Q: A tryptophan, the only one in the chain, sits in the site on our target, a holo-[acyl-carrier-protein] synthase from unclassified Armatimonadota. The binder is an 86-residue minibinder.

Target sequence: MPIVGVGTDIVEIKRIEEISKKTNRFCQRVFTPAEVEYCNSKGRARYASFAARFAAKEAIAKAIGHPLSWQDVEITATRDGKPCVQLRGRAKELAANAAIHVSLSHAKDYACAVALVEVDPKS

Starting binder: GLKELLEKAKEIVRKYRDDPEKAAREVLKVIAKFFKENPDAEIKEGPFDPALFEILARIRIALKEGESYDAAFKARQFVFYLKDEV

Computed backbone of the complex, before any changes:
Amino acid sequence: MPIVGVGTDIVEIKRIEEISKKTNRFCQRVFTPAEVEYCNSKGRARYASFAARFAAKEAIAKAIGHPLSWQDVEITATRDGKPCVQLRGRAKELAANAAIHVSLSHAKDYACAVALVEVDPKS
Amino acid sequence: GLKELLEKAKEIVRKYRDDPEKAAREVLKVIAKFFKENPDAEIKEGPFDPALFEILARIRIALKEGESYDAAFKARQFVFYLKDEV
Repeated sequence: MPIVGVGTDIVEIKRIEEISKKTNRFCQRVFTPAEVEYCNSKGRARYASFAARFAAKEAIAKAIGHPLSWQDVEITATRDGKPCVQLRGRAKELAANAAIHVSLSHAKDYACAVALVEVDPKS
Repeated sequence: GLKELLEKAKEIVRKYRDDPEKAAREVLKVIAKFFKENPDAEIKEGPFDPALFEILARIRIALKEGESYDAAFKARQFVFYLKDEV
């Protein structure tokens, strides 16, 4: 139950929109195929969804305290839309004994995220 | 310009490939000097990954705001992501 890390990030939605429209390389670099599919399903809200997930990846890296490969961190959603974190590769190794909790939010112009790293003492 | 900044950062990453924390500290110094000498520089699409451009822009903001811890962390990220290009 101890929290051993916390991270937060805020991102301007228009900035993400501008970069994403200029080139496909940003989204292909940063987001997993599943994240791209999910965000695109949001139609007009897609860039808010992308921005929130970018903020979440940044928040998670800060909470862990180590840079992570973009593709090793995936923000998934349950049937109810609750954001969850899936770690792969090196990121999974760095957080092997931890649960990562995230919350994402956005307003008109900005998206933000918070991440908490919880270590189970029984582990 | 921005191209010279990128090349200098790549040299530092190559020089300190076994010490990424030192690489990050040295790269941050170079980035800070660049923006001090070029206060009107725009971070635009260049010869490298747009995601890396975004991290660089965030370092600039952190330095401008005096957020030294955040700037240092983002420099570690910059070095980490730059390795994919060297």

How do the two meet?

A: Every structure and change in binding here comes from computation, with nothing measured. The binder's third helix lies against the target's I19, F26, F54 and W70 and reaches the strand carrying D9. Its fourth helix follows the target's loop from G65 to S69. This design is our first baseline.

Q: Does D49->L + R58->L + F80->M strengthen predicted binding?

A: No, it gets far weaker, and no reliable pose emerges. In the baseline, binder D49 and R58 form salt bridges with the target's R29 and D9, while binder F80 rests on P67, L68 and S69. Removing both charges may hurt, but the swaps cannot be judged separately.

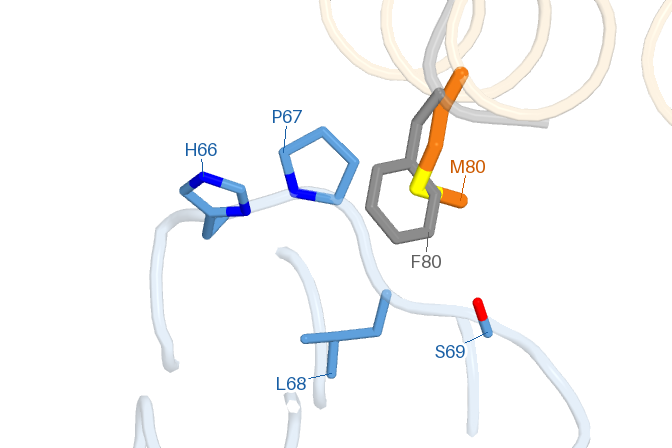
Binder swap F80->M beside target H66, P67, L68 and S69, with the old side chain gray, the new one orange and target residues blue. Each close-up shows one of several predicted models, with close polar atoms joined by dashes; some don't hold up in repeat predictions, and the text doesn't count them.

Q: How does the F73->W candidate fare against the baseline?

A: About equally, by prediction, so it is not kept. The larger ring retains the target's A61, K62, G65 and H66 and adds P67, while binder I55 loses touch with target W70. There seems to be room for tryptophan without any net benefit.

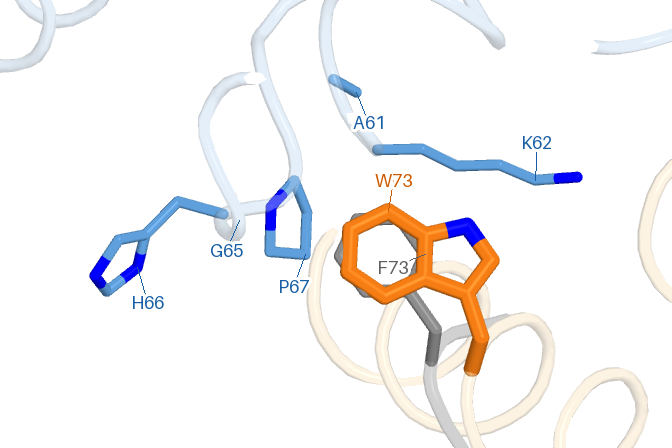
F73->W with target A61, K62, G65, H66 and P67.

Q: Does R58->H + R76->M cost us anything?

A: Yes, predicted binding falls, and the model cannot place the binder with confidence. Both arginines donate hydrogen bonds to the target's backbone, R58 at I10 and R76 at G65. Histidine is shorter and methionine is no donor, so either swap could contribute. The baseline stays.

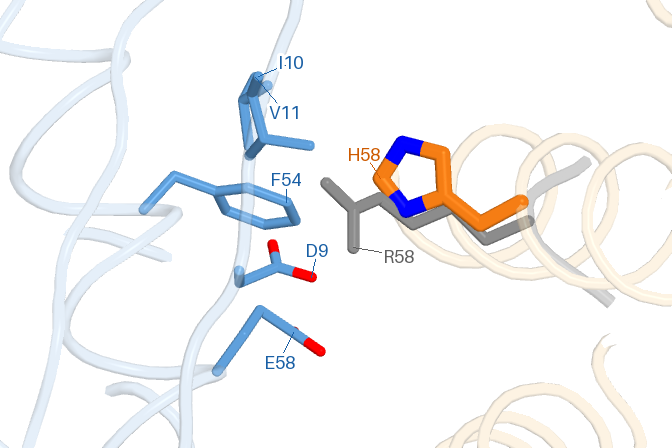
R58->H with target D9, I10, V11, F54 and E58.

Q: Is binding worse or better with E45->F + Y81->V?

A: Neither; it is predicted to be about unchanged, and the pair is dropped. Binder E45 only grazes target K22, whereas phenylalanine lies against K22 and T23. Valine at 81 still touches target W70 but lacks the tyrosine's hydrogen bond to the L68 backbone. Gain and loss may cancel.

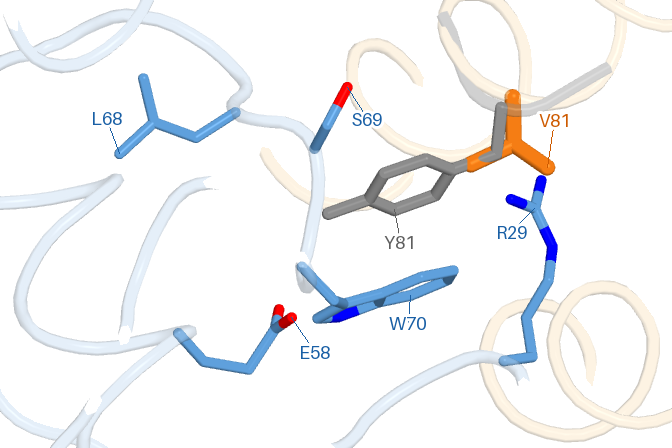
Y81->V with target R29, E58, L68, S69 and W70.

Q: Where should F80->R rank against the baseline?

A: Below it in predicted binding, with no dependable pose. The phenylalanine covers the target's P67, L68 and S69, and a long, flexible, positive side chain is probably a poor substitute on that loop.

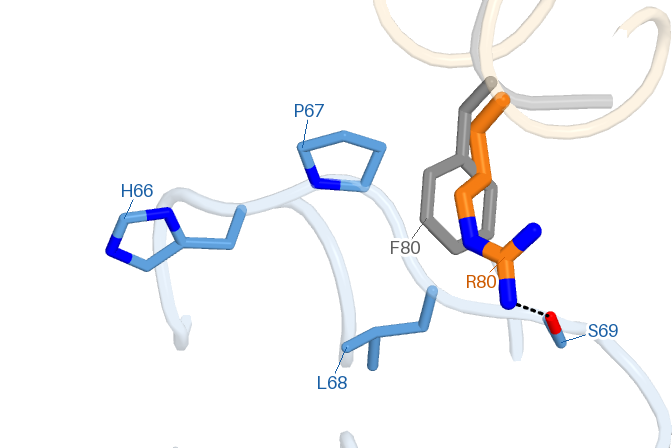
F80->R with target H66, P67, L68 and S69.

Q: Does E54->V + I55->L + F80->Q strengthen binding?

A: No, predicted binding stays about the same, and the baseline holds. Binder position 54 gives up its salt bridge with target R15, but valine adds F26 to the existing contacts with I19 and the target's own F54. Leucine at 55 still meets W70, and glutamine at 80 keeps only P67. Better nonpolar contact at 54 might offset the thinner coverage of the loop.

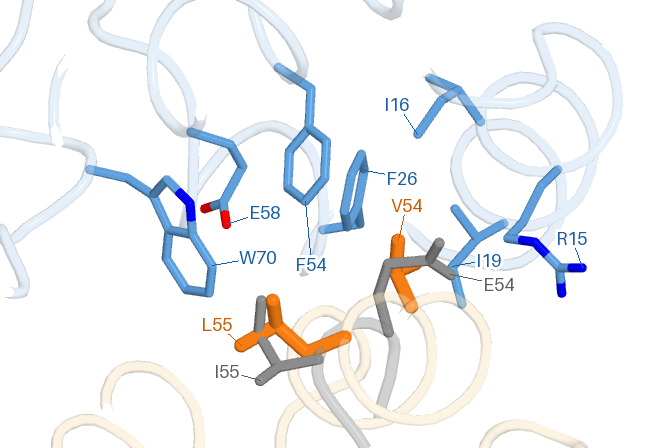
E54->V and I55->L with target R15, I16, I19, F26, F54, E58 and W70.

Q: How does E54->F compare with the baseline?

A: It is predicted to fare better, and becomes the baseline. The glutamate pairs with target R15 but sits in largely hydrophobic surroundings. Phenylalanine spreads across the target's V11, R15, I16, I19, F26 and F54, and binder R58 gains a salt bridge with target E58. Filling this pocket appears to be worth more than the lost charge pair.

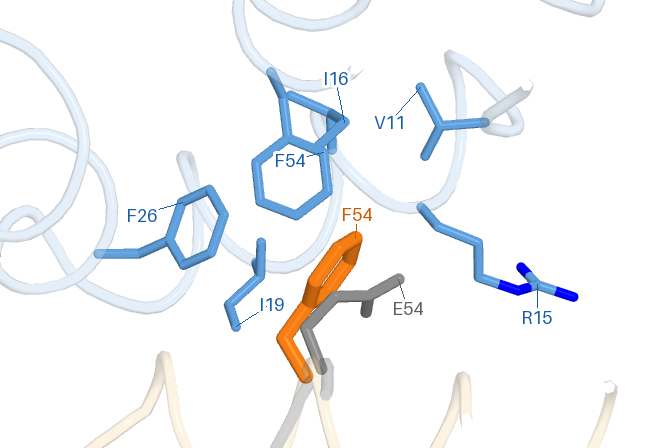
E54->F with target V11, R15, I16, I19, F26 and F54.

Q: Is there a cost to P50->K + R58->Y?

A: Yes, a large predicted loss, leaving no trustworthy pose. Binder P50 nestles against the target's I19, T23, R25 and F26, and lysine would bring a positive charge near R25. Tyrosine cannot reproduce the salt bridges from binder R58 to target D9 and E58. Either could matter, and neither is kept.

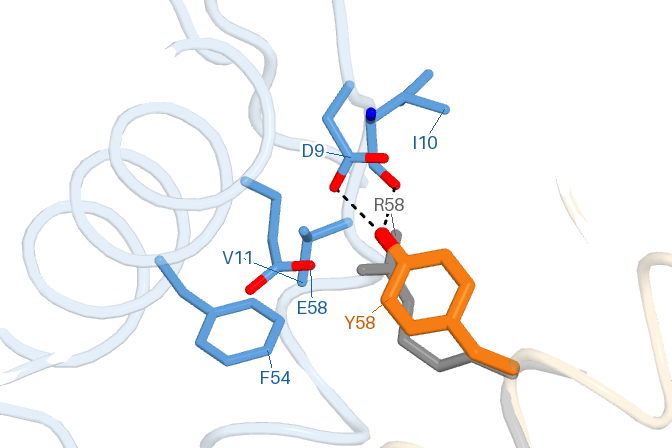
R58->Y with target D9, I10, V11, F54 and E58.

Q: Worse or better with P50->D + R58->L + Y81->F?

A: Neither, the predictions say, so the baseline stands. Aspartate at 50 hydrogen-bonds to target T23, leucine at 58 keeps only the contact with target F54, and phenylalanine at 81 stays on W70 without the bond to L68. Binder K74 gains a salt bridge with target E58, perhaps compensating. In this combination, the arginine at 58 is dispensable.

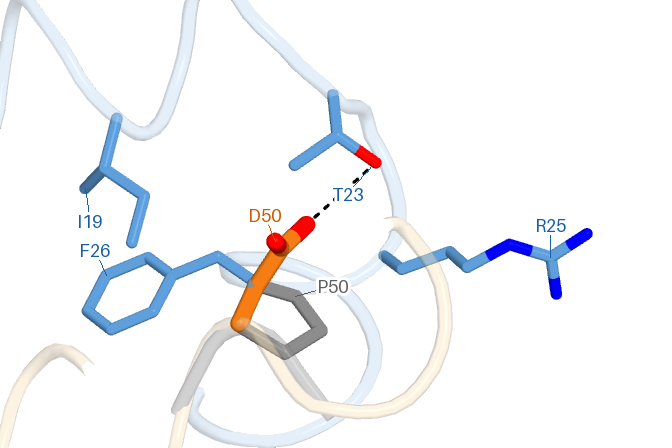
P50->D with target I19, T23, R25 and F26.

Q: How does F54->Y + R76->V rank?

A: Far below the baseline in predicted binding, without a credible pose. Tyrosine would bring a hydroxyl into the hydrophobic pocket around target V11, I16 and F26. Valine cannot make binder R76's hydrogen bond to the target's G65 backbone. Both are plausible liabilities.

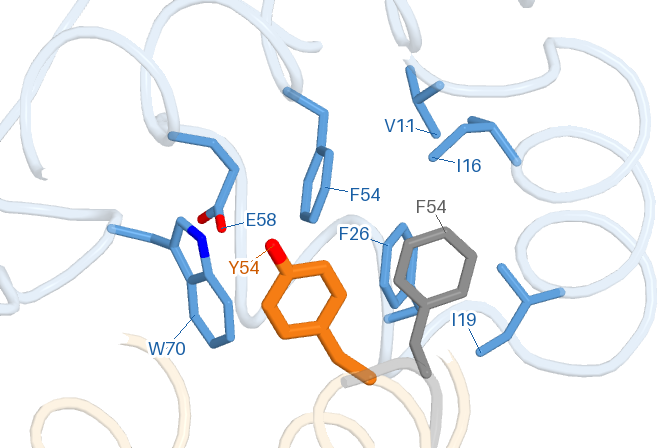
F54->Y, laid onto the earlier design's pose, with target V11, I16, I19, F26, F54, E58 and W70.

Q: Does A51->N + F54->Y + K74->R make binding stronger?

A: No, it is predicted to weaken, and the candidate is set aside. The tyrosine touches target R15, I19 and F54 but misses V11, I16 and F26. Asparagine at 51 keeps F26 and loses W70, while arginine at 74 pairs with target E58 as well as D9. Both candidates with tyrosine at 54 lose ground, which suggests an unwelcome hydroxyl, though neither isolates it.

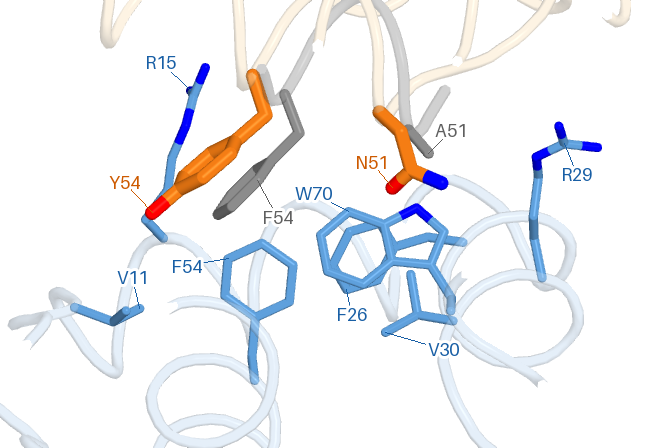
F54->Y and A51->N with target V11, R15, F26, R29, V30, F54 and W70.

Q: How does F54->L + F73->Y fare beside the baseline?

A: It fares worse in the model and is not kept. Leucine falls short of the target's V11 and I16. Tyrosine at 73 holds A61 and K62 but comes away from G65, H66 and P67. Reduced packing at either position could explain the decline.

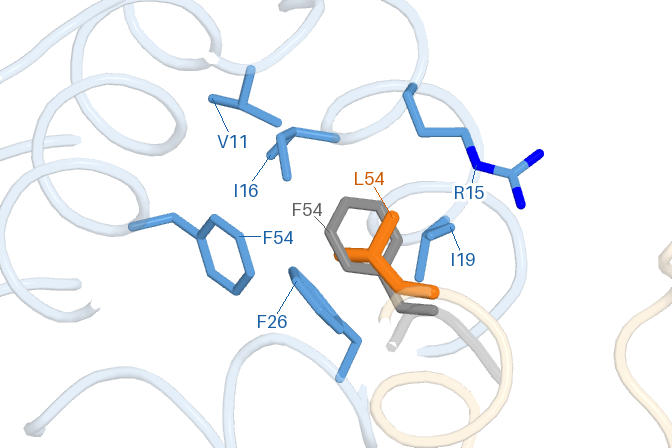
F54->L with target V11, R15, I16, I19, F26 and F54.

Q: Does D84->E cost any binding?

A: No cost; predicted binding holds, and with no gain D84 stays. Both acids form a salt bridge with target R29, so the exact length seems unimportant here.

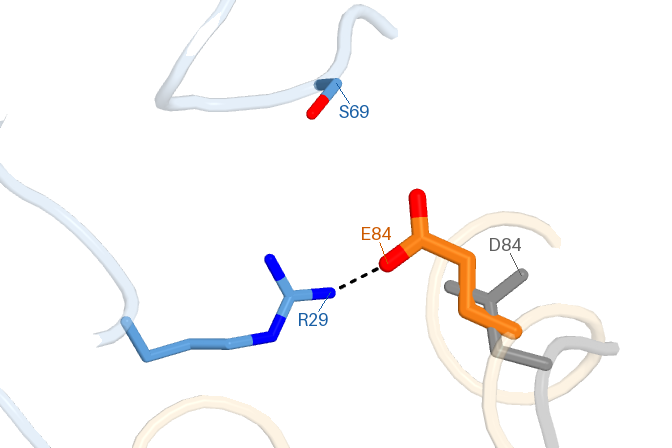
D84->E with target R29 and S69.

Q: Is binding worse or better with D70->N?

A: Neither; it is expected to stay about level, and the baseline is unchanged. Binder D70 pairs with target K62 but also lies near the negative D9. Neutral asparagine only brushes K62, so shedding an attraction and a repulsion together may even out.

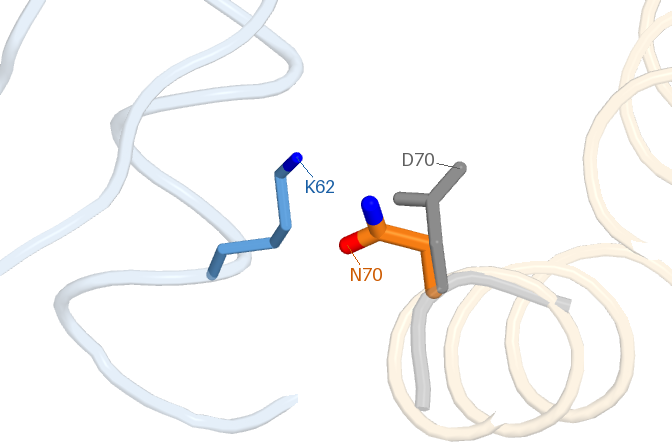
D70->N with target K62.

Q: How should D49->E + Y81->D be ranked?

A: Above the baseline in predicted binding, so both swaps carry forward. Glutamate at 49 preserves the salt bridge with target R29. Aspartate at 81 adds another to R29 and hydrogen-bonds to target W70, while binder Q77 takes over the tyrosine's bond to the L68 backbone. The change at 81 looks the likelier contributor, but it is not tried alone.

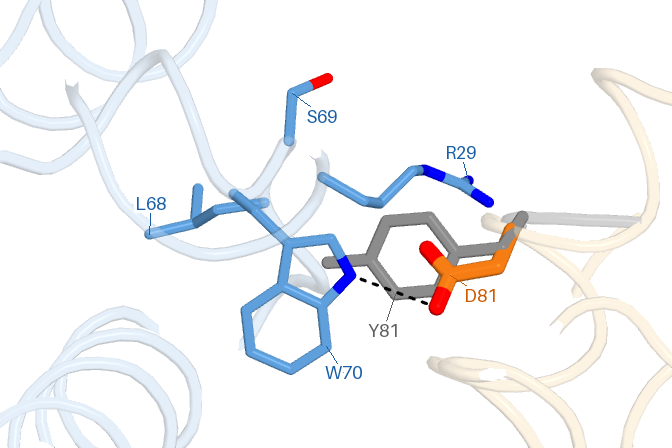
Y81->D with target R29, L68, S69 and W70.

Q: Does E49->K + P50->V strengthen binding?

A: No, predicted binding gets far weaker and the pose becomes uncertain, so neither is kept. Lysine replaces an acid paired with target R29 and would probably repel that arginine. Valine may also fit differently from proline against target T23, R25 and F26.

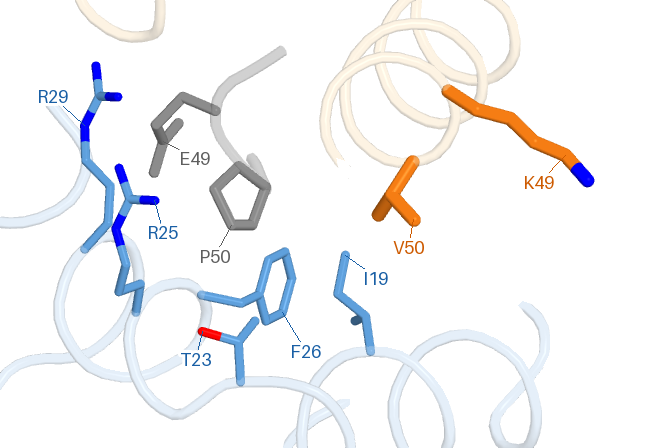
P50->V and E49->K, laid onto the earlier design's pose, with target I19, T23, R25, F26 and R29.

Q: Briefly, how does R58->K fare?

A: Far worse by prediction, so arginine stays. Lysine retains the salt bridge with target D9, the hydrogen bond to the I10 backbone and the contact with target F54, losing only V11. The contacts do not explain so large a drop, especially as leucine is tolerated here in one combination.

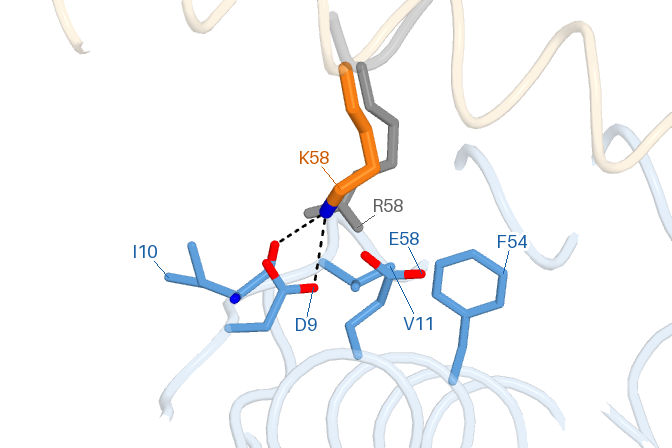
R58->K with target D9, I10, V11, F54 and E58.

Q: Does I43->P + E67->R + F80->H cost us anything?

A: No, it is predicted to gain binding, and all three swaps are kept. Binder positions 43 and 67 have no lasting contact with the target before or after. Histidine at 80 loses target H66 but still lies on P67 and L68, and it hydrogen-bonds to both the backbone and side chain of S69. A polar ring plausibly suits this loop, although the other swaps could help indirectly.

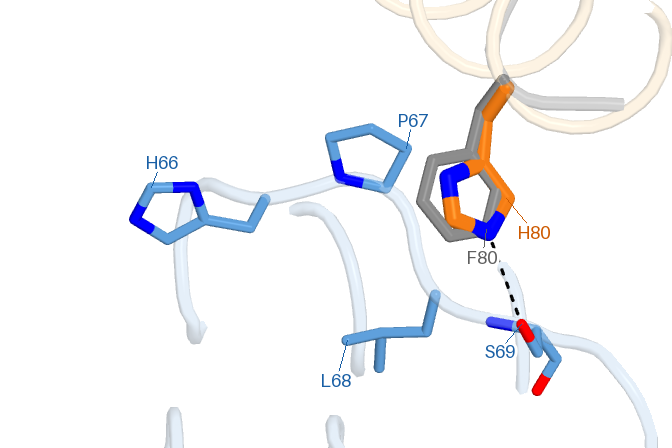
F80->H with target H66, P67, L68 and S69.

Q: Which design comes out best overall?

A: That last candidate, which is predicted to bind far better than the start and has a confidently modelled interface. It carries I43->P + D49->E + E54->F + E67->R + F80->H + Y81->D.

Final binder: GLKELLEKAKEIVRKYRDDPEKAAREVLKVIAKFFKENPDAEPKEGPFEPALFFILARIRIALKEGRSYDAAFKARQFVHDLKDEV

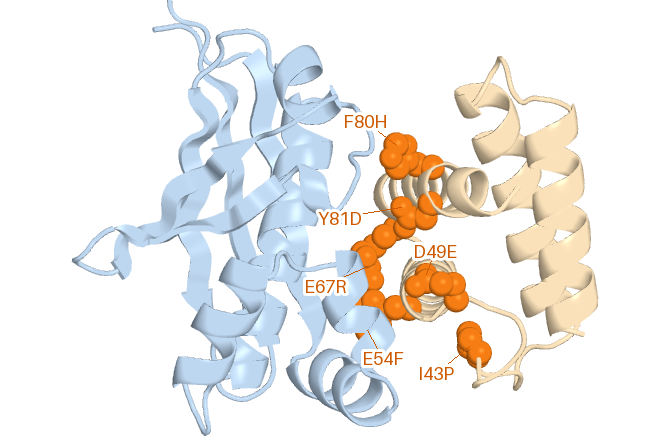
The whole final complex, with the target pale blue, the binder pale orange and side chains that differ from the start as orange spheres.

Q: What does this target want from a binder?

A: The predictions favor phenylalanine at binder position 54, filling the pocket lined by target V11, I16, I19, F26 and F54. That is the only gain traced to a single swap. Beside it, they favor arginine at 58, facing target D9, E58 and the I10 backbone, with binder P50 against F26 and I55 against W70.

Along the fourth helix, they favor an aromatic ring at 73, hydrogen-bond donors at 76 and 77 for the backbone of the target's loop, and histidine at 80 for S69. Acids suit binder positions 49, 81 and 84, around target R29 and W70.

The clearest swaps to avoid are lysine at 58 and arginine at 80, each of which lowers predicted binding by itself. Tyrosine or leucine at 54, lysine at 49 or 50, and removal of the arginine at 76 also look unfavorable, though that evidence comes only from combined swaps.